The starting design is a 90-residue minibinder that lays its first two helices, and the loop between them, against the UPF0235 protein Tola_0962 from Tolumonas auensis.

Target sequence: MAGFRKENDEVWLDVYIQPKASRDQIQGWHGEELKIAITAPPVDGQANAHLIKFLAKQFKVAKSQIVIHKGELGRHKTVRITSPQQLPAILDQSAD

Starting binder: SAIINKVADLIYDVGDMFYGGDEKRKEAYKAMKKEVKKLMKAIKENDIKKLKKVVKKIKKILGKYPDSKLFKKLAKALDELIKLMEKANQ

Predicted starting complex, target first:
């Protein structure tokens, strides 16, 4: 699946974020992008920092293990997670 | 503030427009990323001279796409930001 890829101990994820949401939530797949609501605004890197914090909890890793590889400006992003300790349920069933 | 939030939203709309594009759009995206970082620093430092220089560069990048309603909206919002910061320093 192009939006979720495993390479060695790394997971690569294509996401579409919705900033300024009422709650942080993985909302499901929209095409090959995982749609993620986040409460932070897109001001001065706040949305990116909050996305990293949210994903760190979802994959049970430190924030330093998550990199926004592409899409620092905008809602479309590619994210790399190193050595994830768990996968969110929506990715477990897709990753078989 | 409201104008800073509006500018931030419009910058994300521009980022979305350039995402995954051809080499020209990749170059514009890279240039915008650099100038947005300087823009936020100028706002935090209340440095109007730097703010005006950055806005001029952003407008030059956007000017390569003269038919874009989005780019015109961002340029107008950036001008409003300058006016508000100048007024706040009086």
């Amino acid at each position: 699946m192009a939006g979720f890829r495993k390479e060695n101990d790394e997971v690569w994820l294509d996401v579409y974020i919705q900033p300024k949401a009422s709650r942080d939530q993985i909302q499901g797949w929209h095409g090959e992008e995982l749609k993620i609501a986040i409460t932070a605004p897109p001001v001065d890197g706040q949305a990116n920092a909050h996305l990293i914090k949210f994903l760190a909890k979802q994959f049970k890793v430190a924030k330093s293990q998550i990199v926004i590889h592409k899409g620092e400006l905008g809602r479309h992003k590619t994210v790399r997670i190193t050595s994830p300790q768990q996968l969110p349920a929506i990715l477990d069933q897709s990753a078989d | 503030s409201a104008i800073i939030n509006k500018v931030a939203d419009l910058i994300y709309d521009v980022g979305d427009m350039f995402y995954g594009g051809d080499e020209k759009r990749k170059e514009a995206y890279k240039a915008m990323k650099k100038e947005v970082k300087k823009l936020m620093k100028a706002i935090k430092e209340n440095d109007i001279k730097k703010l005006k220089k950055v806005v001029k560069k952003i407008k030059k990048i956007l000017g390569k796409y003269p038919d874009s309603k989005l780019f015109k909206k961002l340029a107008k919002a950036l001008d409003e930001l300058i006016k508000l910061m100048e007024k706040a320093n009086q």

Much of the contact is with the target's G71–R75 loop and the strand residues flanking it. Binder helix 1 also reaches target P19, K20, P42 and V43, while helix 2 extends to target D44. All structures here are computed, and every reported effect rests on a model's assessment of the interface, not on a measurement. Each round applies mutations to the reference, the best binder so far, which is initially the starting design.

## Round 1

What does A8I/Y12L/Y29W do? Binder A8 touches target P42 and V43, and Y12 lies against P19, P42 and L73–R75. Binder Y29 contacts target G71 and L73 and hydrogen-bonds to the backbone of E72 and L73.

Predicted affinity falls sharply. I8 loses target P42, L12 gives up P19 and L73 while reaching V43, and W29 keeps only L73. The lost packing and hydrogen bonds could both matter, but no one mutation can be blamed.

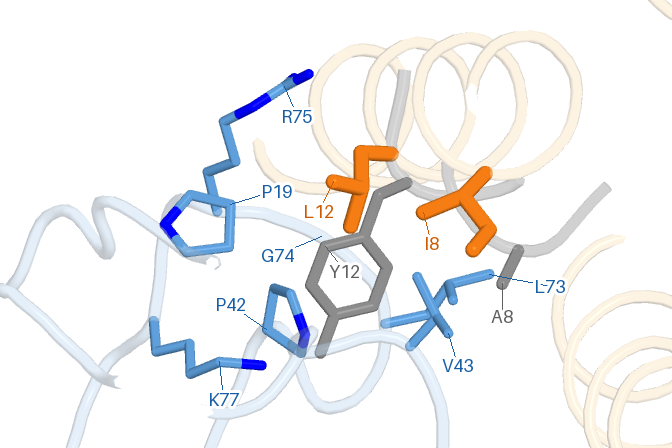
Y12L and A8I near target P19, P42, V43 and L73–R75, with old side chains gray, new ones orange and target residues blue. Here and below, any dashes link polar atoms that lie close in one sampled model; a bond that most other predictions lack is treated as absent in the text.

## Round 2

How does Y29L/K33R/A75L compare? Binder Y29 bonds to the target loop's backbone, and K33 forms a salt bridge with target E72 while touching L73. Binder A75, in helix 4, has no consistent target contact.

The variant ranks lower. R33 retains the salt bridge but leaves target L73, L29 only grazes that residue, and L75 stays out of the interface. A looser hold on the loop is a plausible cause.

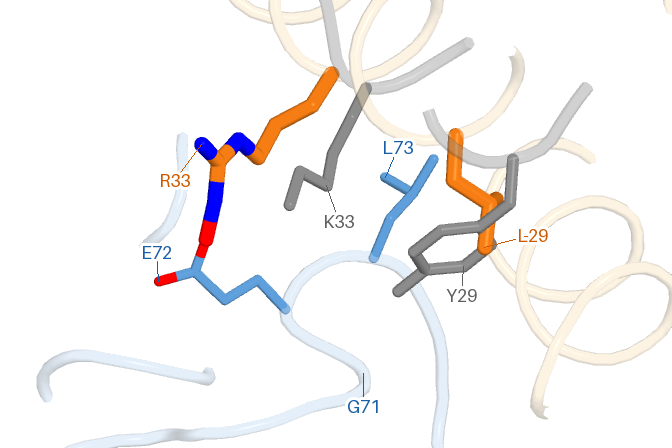
K33R and Y29L beside target G71, E72 and L73.

## Round 3

What follows from N5D/Y29L/K44R? Binder N5 brushes target V43, Y29 sits against the G71–L73 stretch, and K44 pairs with target D44.

The combination is predicted to be very damaging. D5 forms a salt bridge with target K20, while binder D9 switches from K20 to R75. L29 loses the backbone hydrogen bonds, and R44 hardly reaches target D44. The new charge pairs apparently cannot cover these losses.

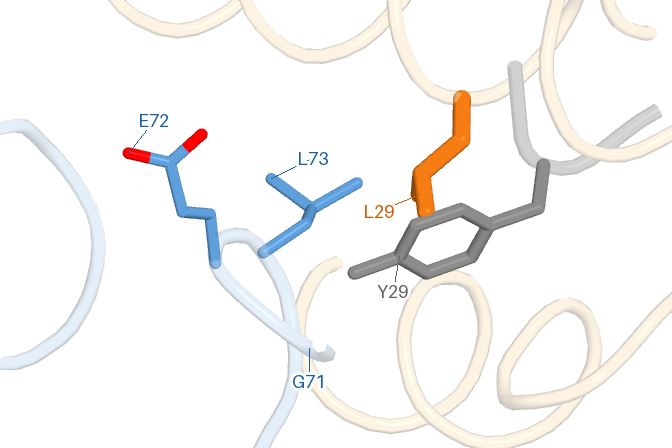
Y29L with target G71, E72 and L73.

## Round 4

How does Y19Q fare alone? Y19, in the binder's loop, rests against target K70, G71 and H76 and hydrogen-bonds to T78.

It ranks far below the reference. Q19 makes only a hydrogen bond to the backbone of target G71, and binder D16 loses its salt bridge with target R75. Glutamine can supply a polar bond, but probably cannot replace the broad face of a ring.

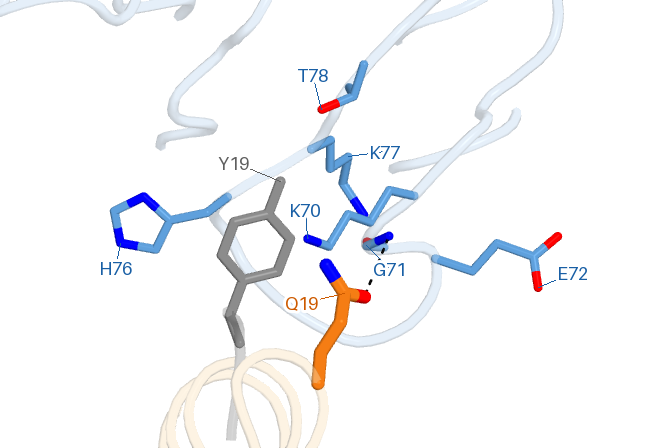
Y19Q among target K70, G71, H76 and T78.

## Round 5

What is the effect of Y12V? Binder Y12 spans target P19, P42 and L73–R75.

Predicted affinity falls steeply. V12 still touches target P42, G74 and R75, but misses P19 and L73. A short, branched side chain seems unable to fill the space between these separate target segments.

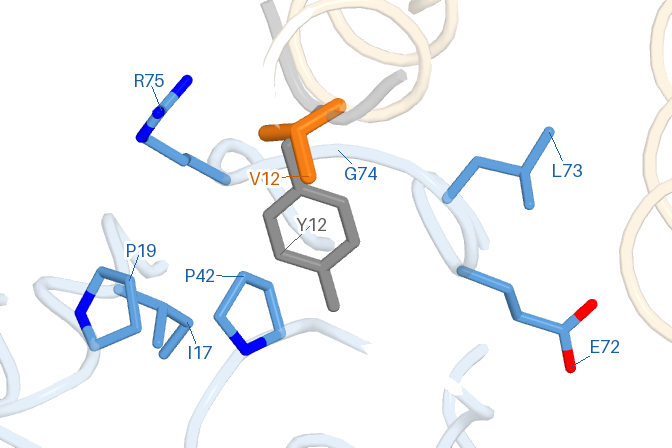
Y12V with target P19, P42 and L73–R75.

## Round 6

What happens with Y12F/Y29F/K44D? Binder Y12 lies between the target's prolines and its L73–R75 stretch, Y29 bonds to the loop backbone, and K44 pairs with target D44.

This variant ranks much lower. F12 loses target P42 and L73, F29 keeps only L73, and the binder's new D44 finds no stable partner. Removing the hydroxyls and placing an acid near the target's acid may each contribute.

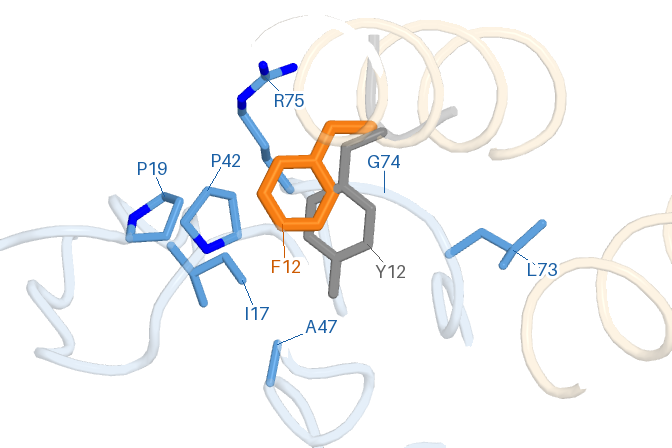
Y12F near target P19, P42, G74 and R75.

## Round 7

Where does Y12E rank? The binder's tyrosine touches target R75 as well as P19, P42, L73 and G74.

It comes out far lower. E12 gains a salt bridge with target R75 and still touches P42, but loses the rest. Even with a positive partner nearby, this site appears to need broad packing more than a charge pair.

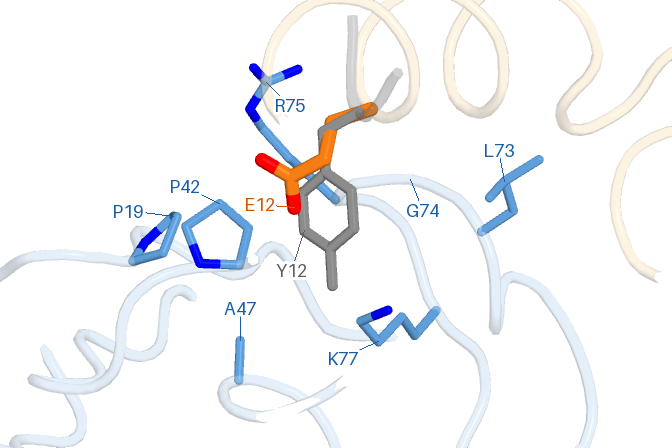
Y12E beside target P19, P42, L73 and R75.

## Round 8

What does K44M change? Binder K44, on helix 2, forms a salt bridge with target D44.

The mutation is predicted to be highly damaging. M44 has no lasting target contact, and the link between binder D9 and target K20 also disappears. Methionine has similar length but no charge, so the lysine's charge probably helps anchor this end of the interface.

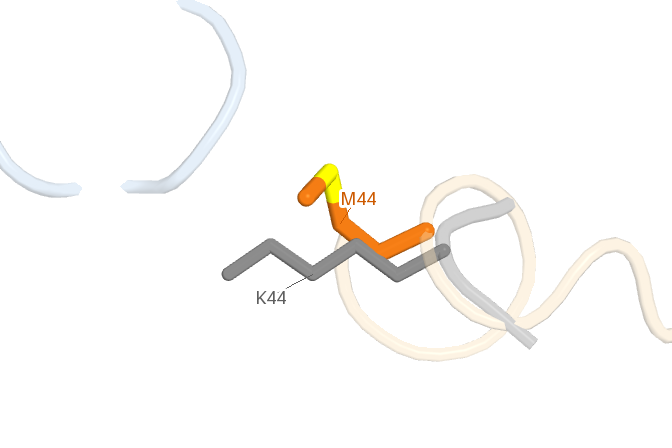
K44M, with the old binder laid onto the new pose and no target residue close enough to draw.

## Round 9

What comes of Y19L/Y29W/K44M? Binder Y19 covers target K70, G71 and H76, Y29 holds the backbone of target E72 and L73, and K44 pairs with target D44.

The design ranks far lower, and the model cannot place it reliably, so its contacts are unknown. K44M, already costly alone, may be compounded by replacing these tyrosines.

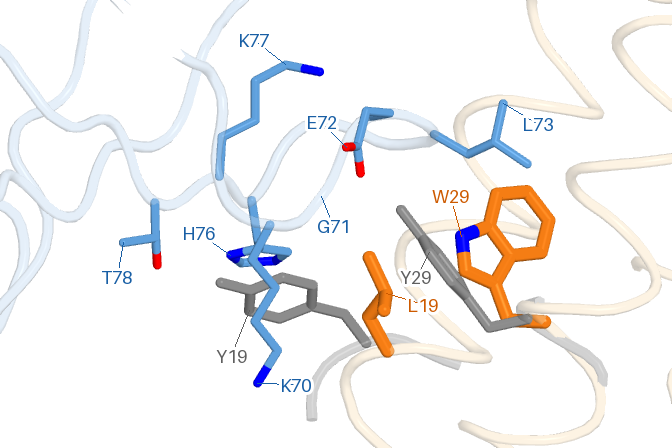
Y19L and Y29W laid onto the earlier design's pose, near target K70–L73, H76 and T78.

## Round 10

How does K33H affect the design? Binder K33 forms a salt bridge with target E72 and leans against L73.

Predicted affinity falls. H33 touches and hydrogen-bonds to target E72 but no longer reaches L73. Histidine is shorter and usually neutral, which likely makes it a poorer partner for this glutamate.

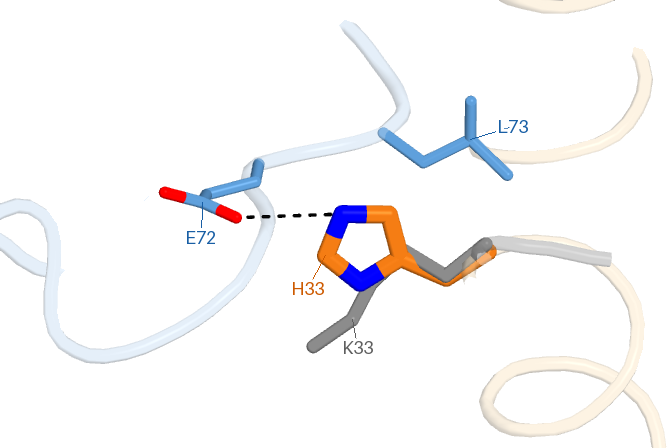
K33H with target E72 and L73.

## Round 11

What is the result of D9E/Y12F/D13E? Binder D9 and D13 form salt bridges with target K20 and R75 respectively, and Y12 contacts the target's prolines and L73–R75.

These mutations are predicted to be severely damaging, and the binding arrangement becomes too uncertain to read. Each preserves a charge or a ring, so exact length and shape may matter, though their effects cannot be separated.

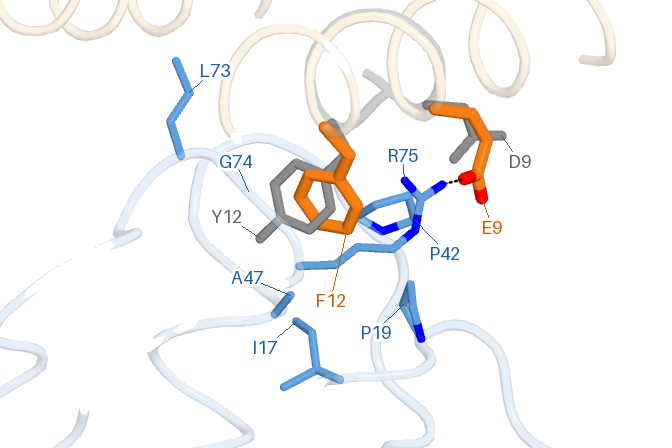
Y12F and D9E near target P19, P42 and L73–R75.

## Round 12

How does N5L fare? Binder N5, early in helix 1, makes only glancing contact with target V43.

Predicted affinity rises, and this variant becomes the reference. L5 settles against target K20. Lysine has a long hydrocarbon stem beneath its charged tip, and leucine probably suits that surface. Leucine also favors helices more than asparagine does, which may help.

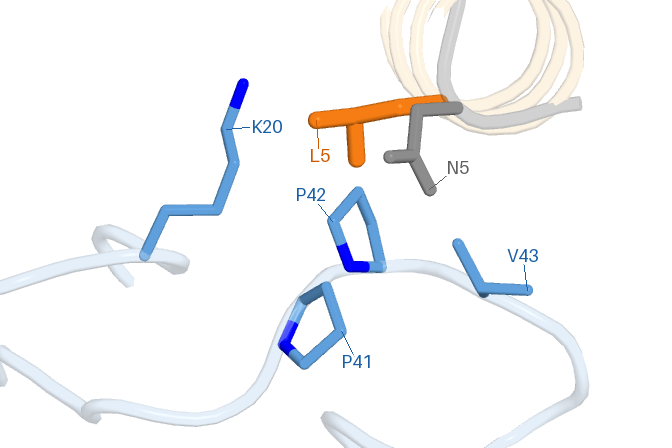
N5L beside target K20, P41, P42 and V43.

## Round 13

With L5 carried forward, what does Y12L do? Binder Y12 lies across target P19, P42 and L73–R75.

It ranks far below the new reference. Like valine, L12 misses target P19 and L73. Binder I11 also leaves target L73, and binder D9 and K44 lose their salt bridges. Hydrophobicity alone seems insufficient here, and the ring may help seat the whole binder.

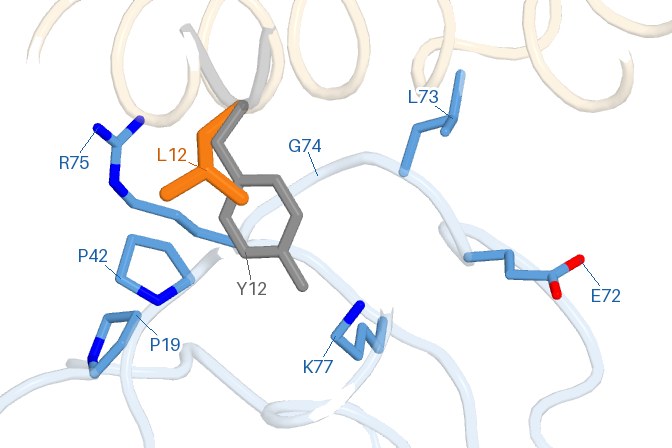
Y12L with target P19, P42 and L73–R75.

## Round 14

How does D9Q/D16N/Y29F compare? Binder D9 pairs with target K20. Binder D16 touches target H76 and engages both the charge and the backbone of R75, while Y29 bonds to the backbone of target E72 and L73.

Predicted affinity falls a long way, and no trustworthy bound structure emerges. Neutralizing the acids and removing the hydroxyl probably strips away polar anchors, but the share of each is unknown.

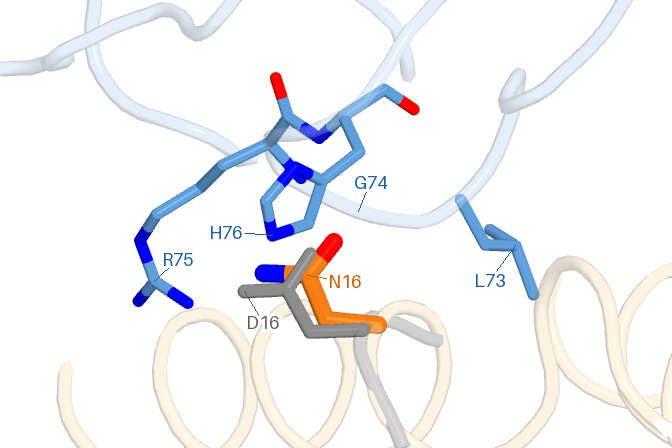
D16N laid onto the earlier design's pose, near target L73–H76.

## Round 15

What happens with A8V/I11L/Y19Q? Binder A8 touches target P42 and V43, I11 touches target L73, and Y19 lies against target K70, G71 and H76.

The variant ranks much lower, with its position on the target unresolved. Y19Q was very costly alone and could account for this, so little is learned about the other mutations.

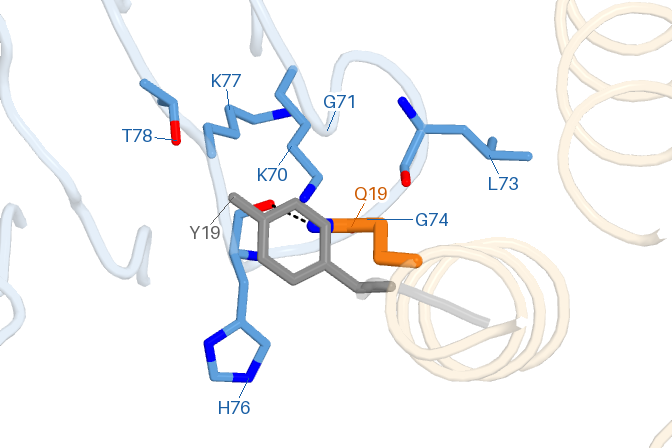
Y19Q near target K70, G71, H76 and T78.

## Round 16

What does Y29F do by itself? Binder Y29 contacts target G71 and L73 and hydrogen-bonds to the backbone of E72 and L73.

It is predicted to be strongly damaging. F29 keeps its contact with target L73 but loses G71 and the hydrogen bonds. Since only the hydroxyl is removed, that group likely holds the ring against the loop. The contacts do not explain why the round 2 variant, which also lacks it, suffers less.

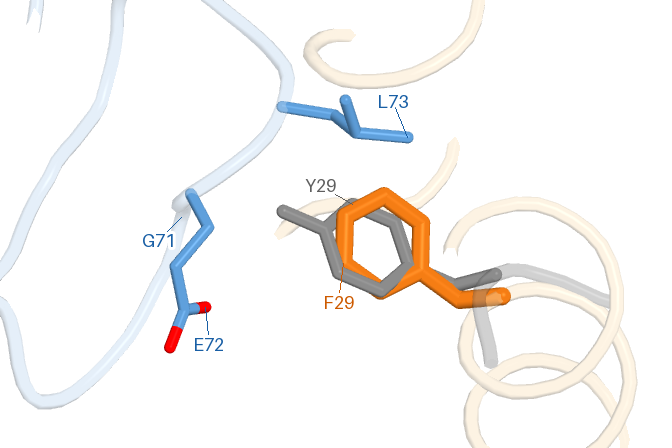
Y29F beside target G71, E72 and L73.

## Round 17

What follows from D9F/V36D/M40S? Binder D9 forms a salt bridge with target K20, V36 touches target L73, and M40 touches target D44.

The set is predicted to be advantageous and becomes the reference. F9 trades the salt bridge for packing against target P19, K20 and P42, while D36 and S40 keep their predecessors' partners. Binder K44 adds close contact with target D44, although binder Y19 loses its bond to target T78 and K33 leaves target L73. An aromatic ring against prolines and a lysine stem is a plausible source of the gain, but D9F is not tested alone.

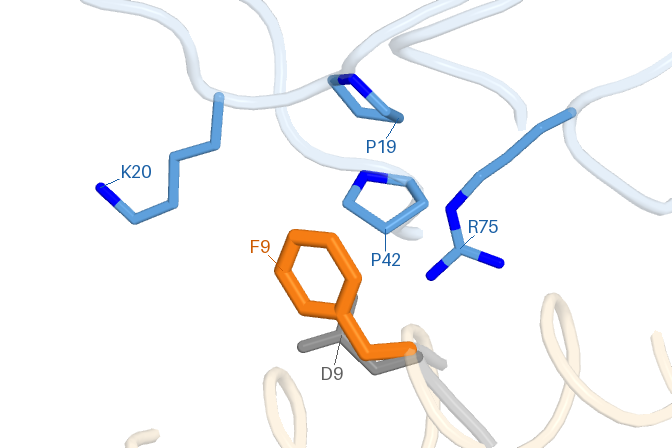
D9F with target P19, K20, P42 and R75.

## What the predictions favor

The best design carries N5L/D9F/V36D/M40S. It ranks far above the start, and its interface is predicted with confidence.

Final binder: SAIILKVAFLIYDVGDMFYGGDEKRKEAYKAMKKEDKKLSKAIKENDIKKLKKVVKKIKKILGKYPDSKLFKKLAKALDELIKLMEKANQ

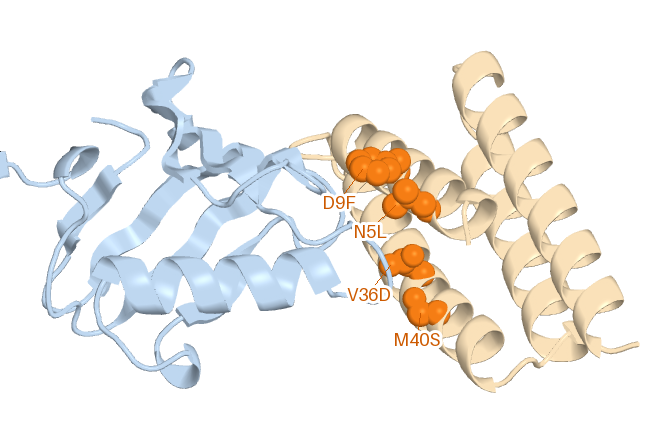
The final complex, with the target pale blue, the binder pale orange and side chains that differ from the start as orange spheres.

The predictions favor keeping the binder's interface tyrosines. Y12 fills the space between target P19, P42 and L73–R75, where valine, leucine and glutamate all rank far lower. Y19 covers target K70, G71 and H76, and its ring seems more important than its bond to T78. Y29 appears to need its hydroxyl for the backbone of target E72 and L73.

Around these, the predictions favor lysines at binder positions 33 and 44, facing target E72 and D44. Binder D13 and D16 pair with target R75 in the best design, though neither is varied alone. Near target K20 and the prolines, nonpolar packing is favored: leucine at binder position 5 and probably phenylalanine at 9. Binder positions 36 and 40 accept small polar residues, at least alongside F9.

The changes to avoid are shrinking the tyrosines, removing the Y29 hydroxyl, neutralizing those lysines, and giving up the packing at position 12 for a salt bridge.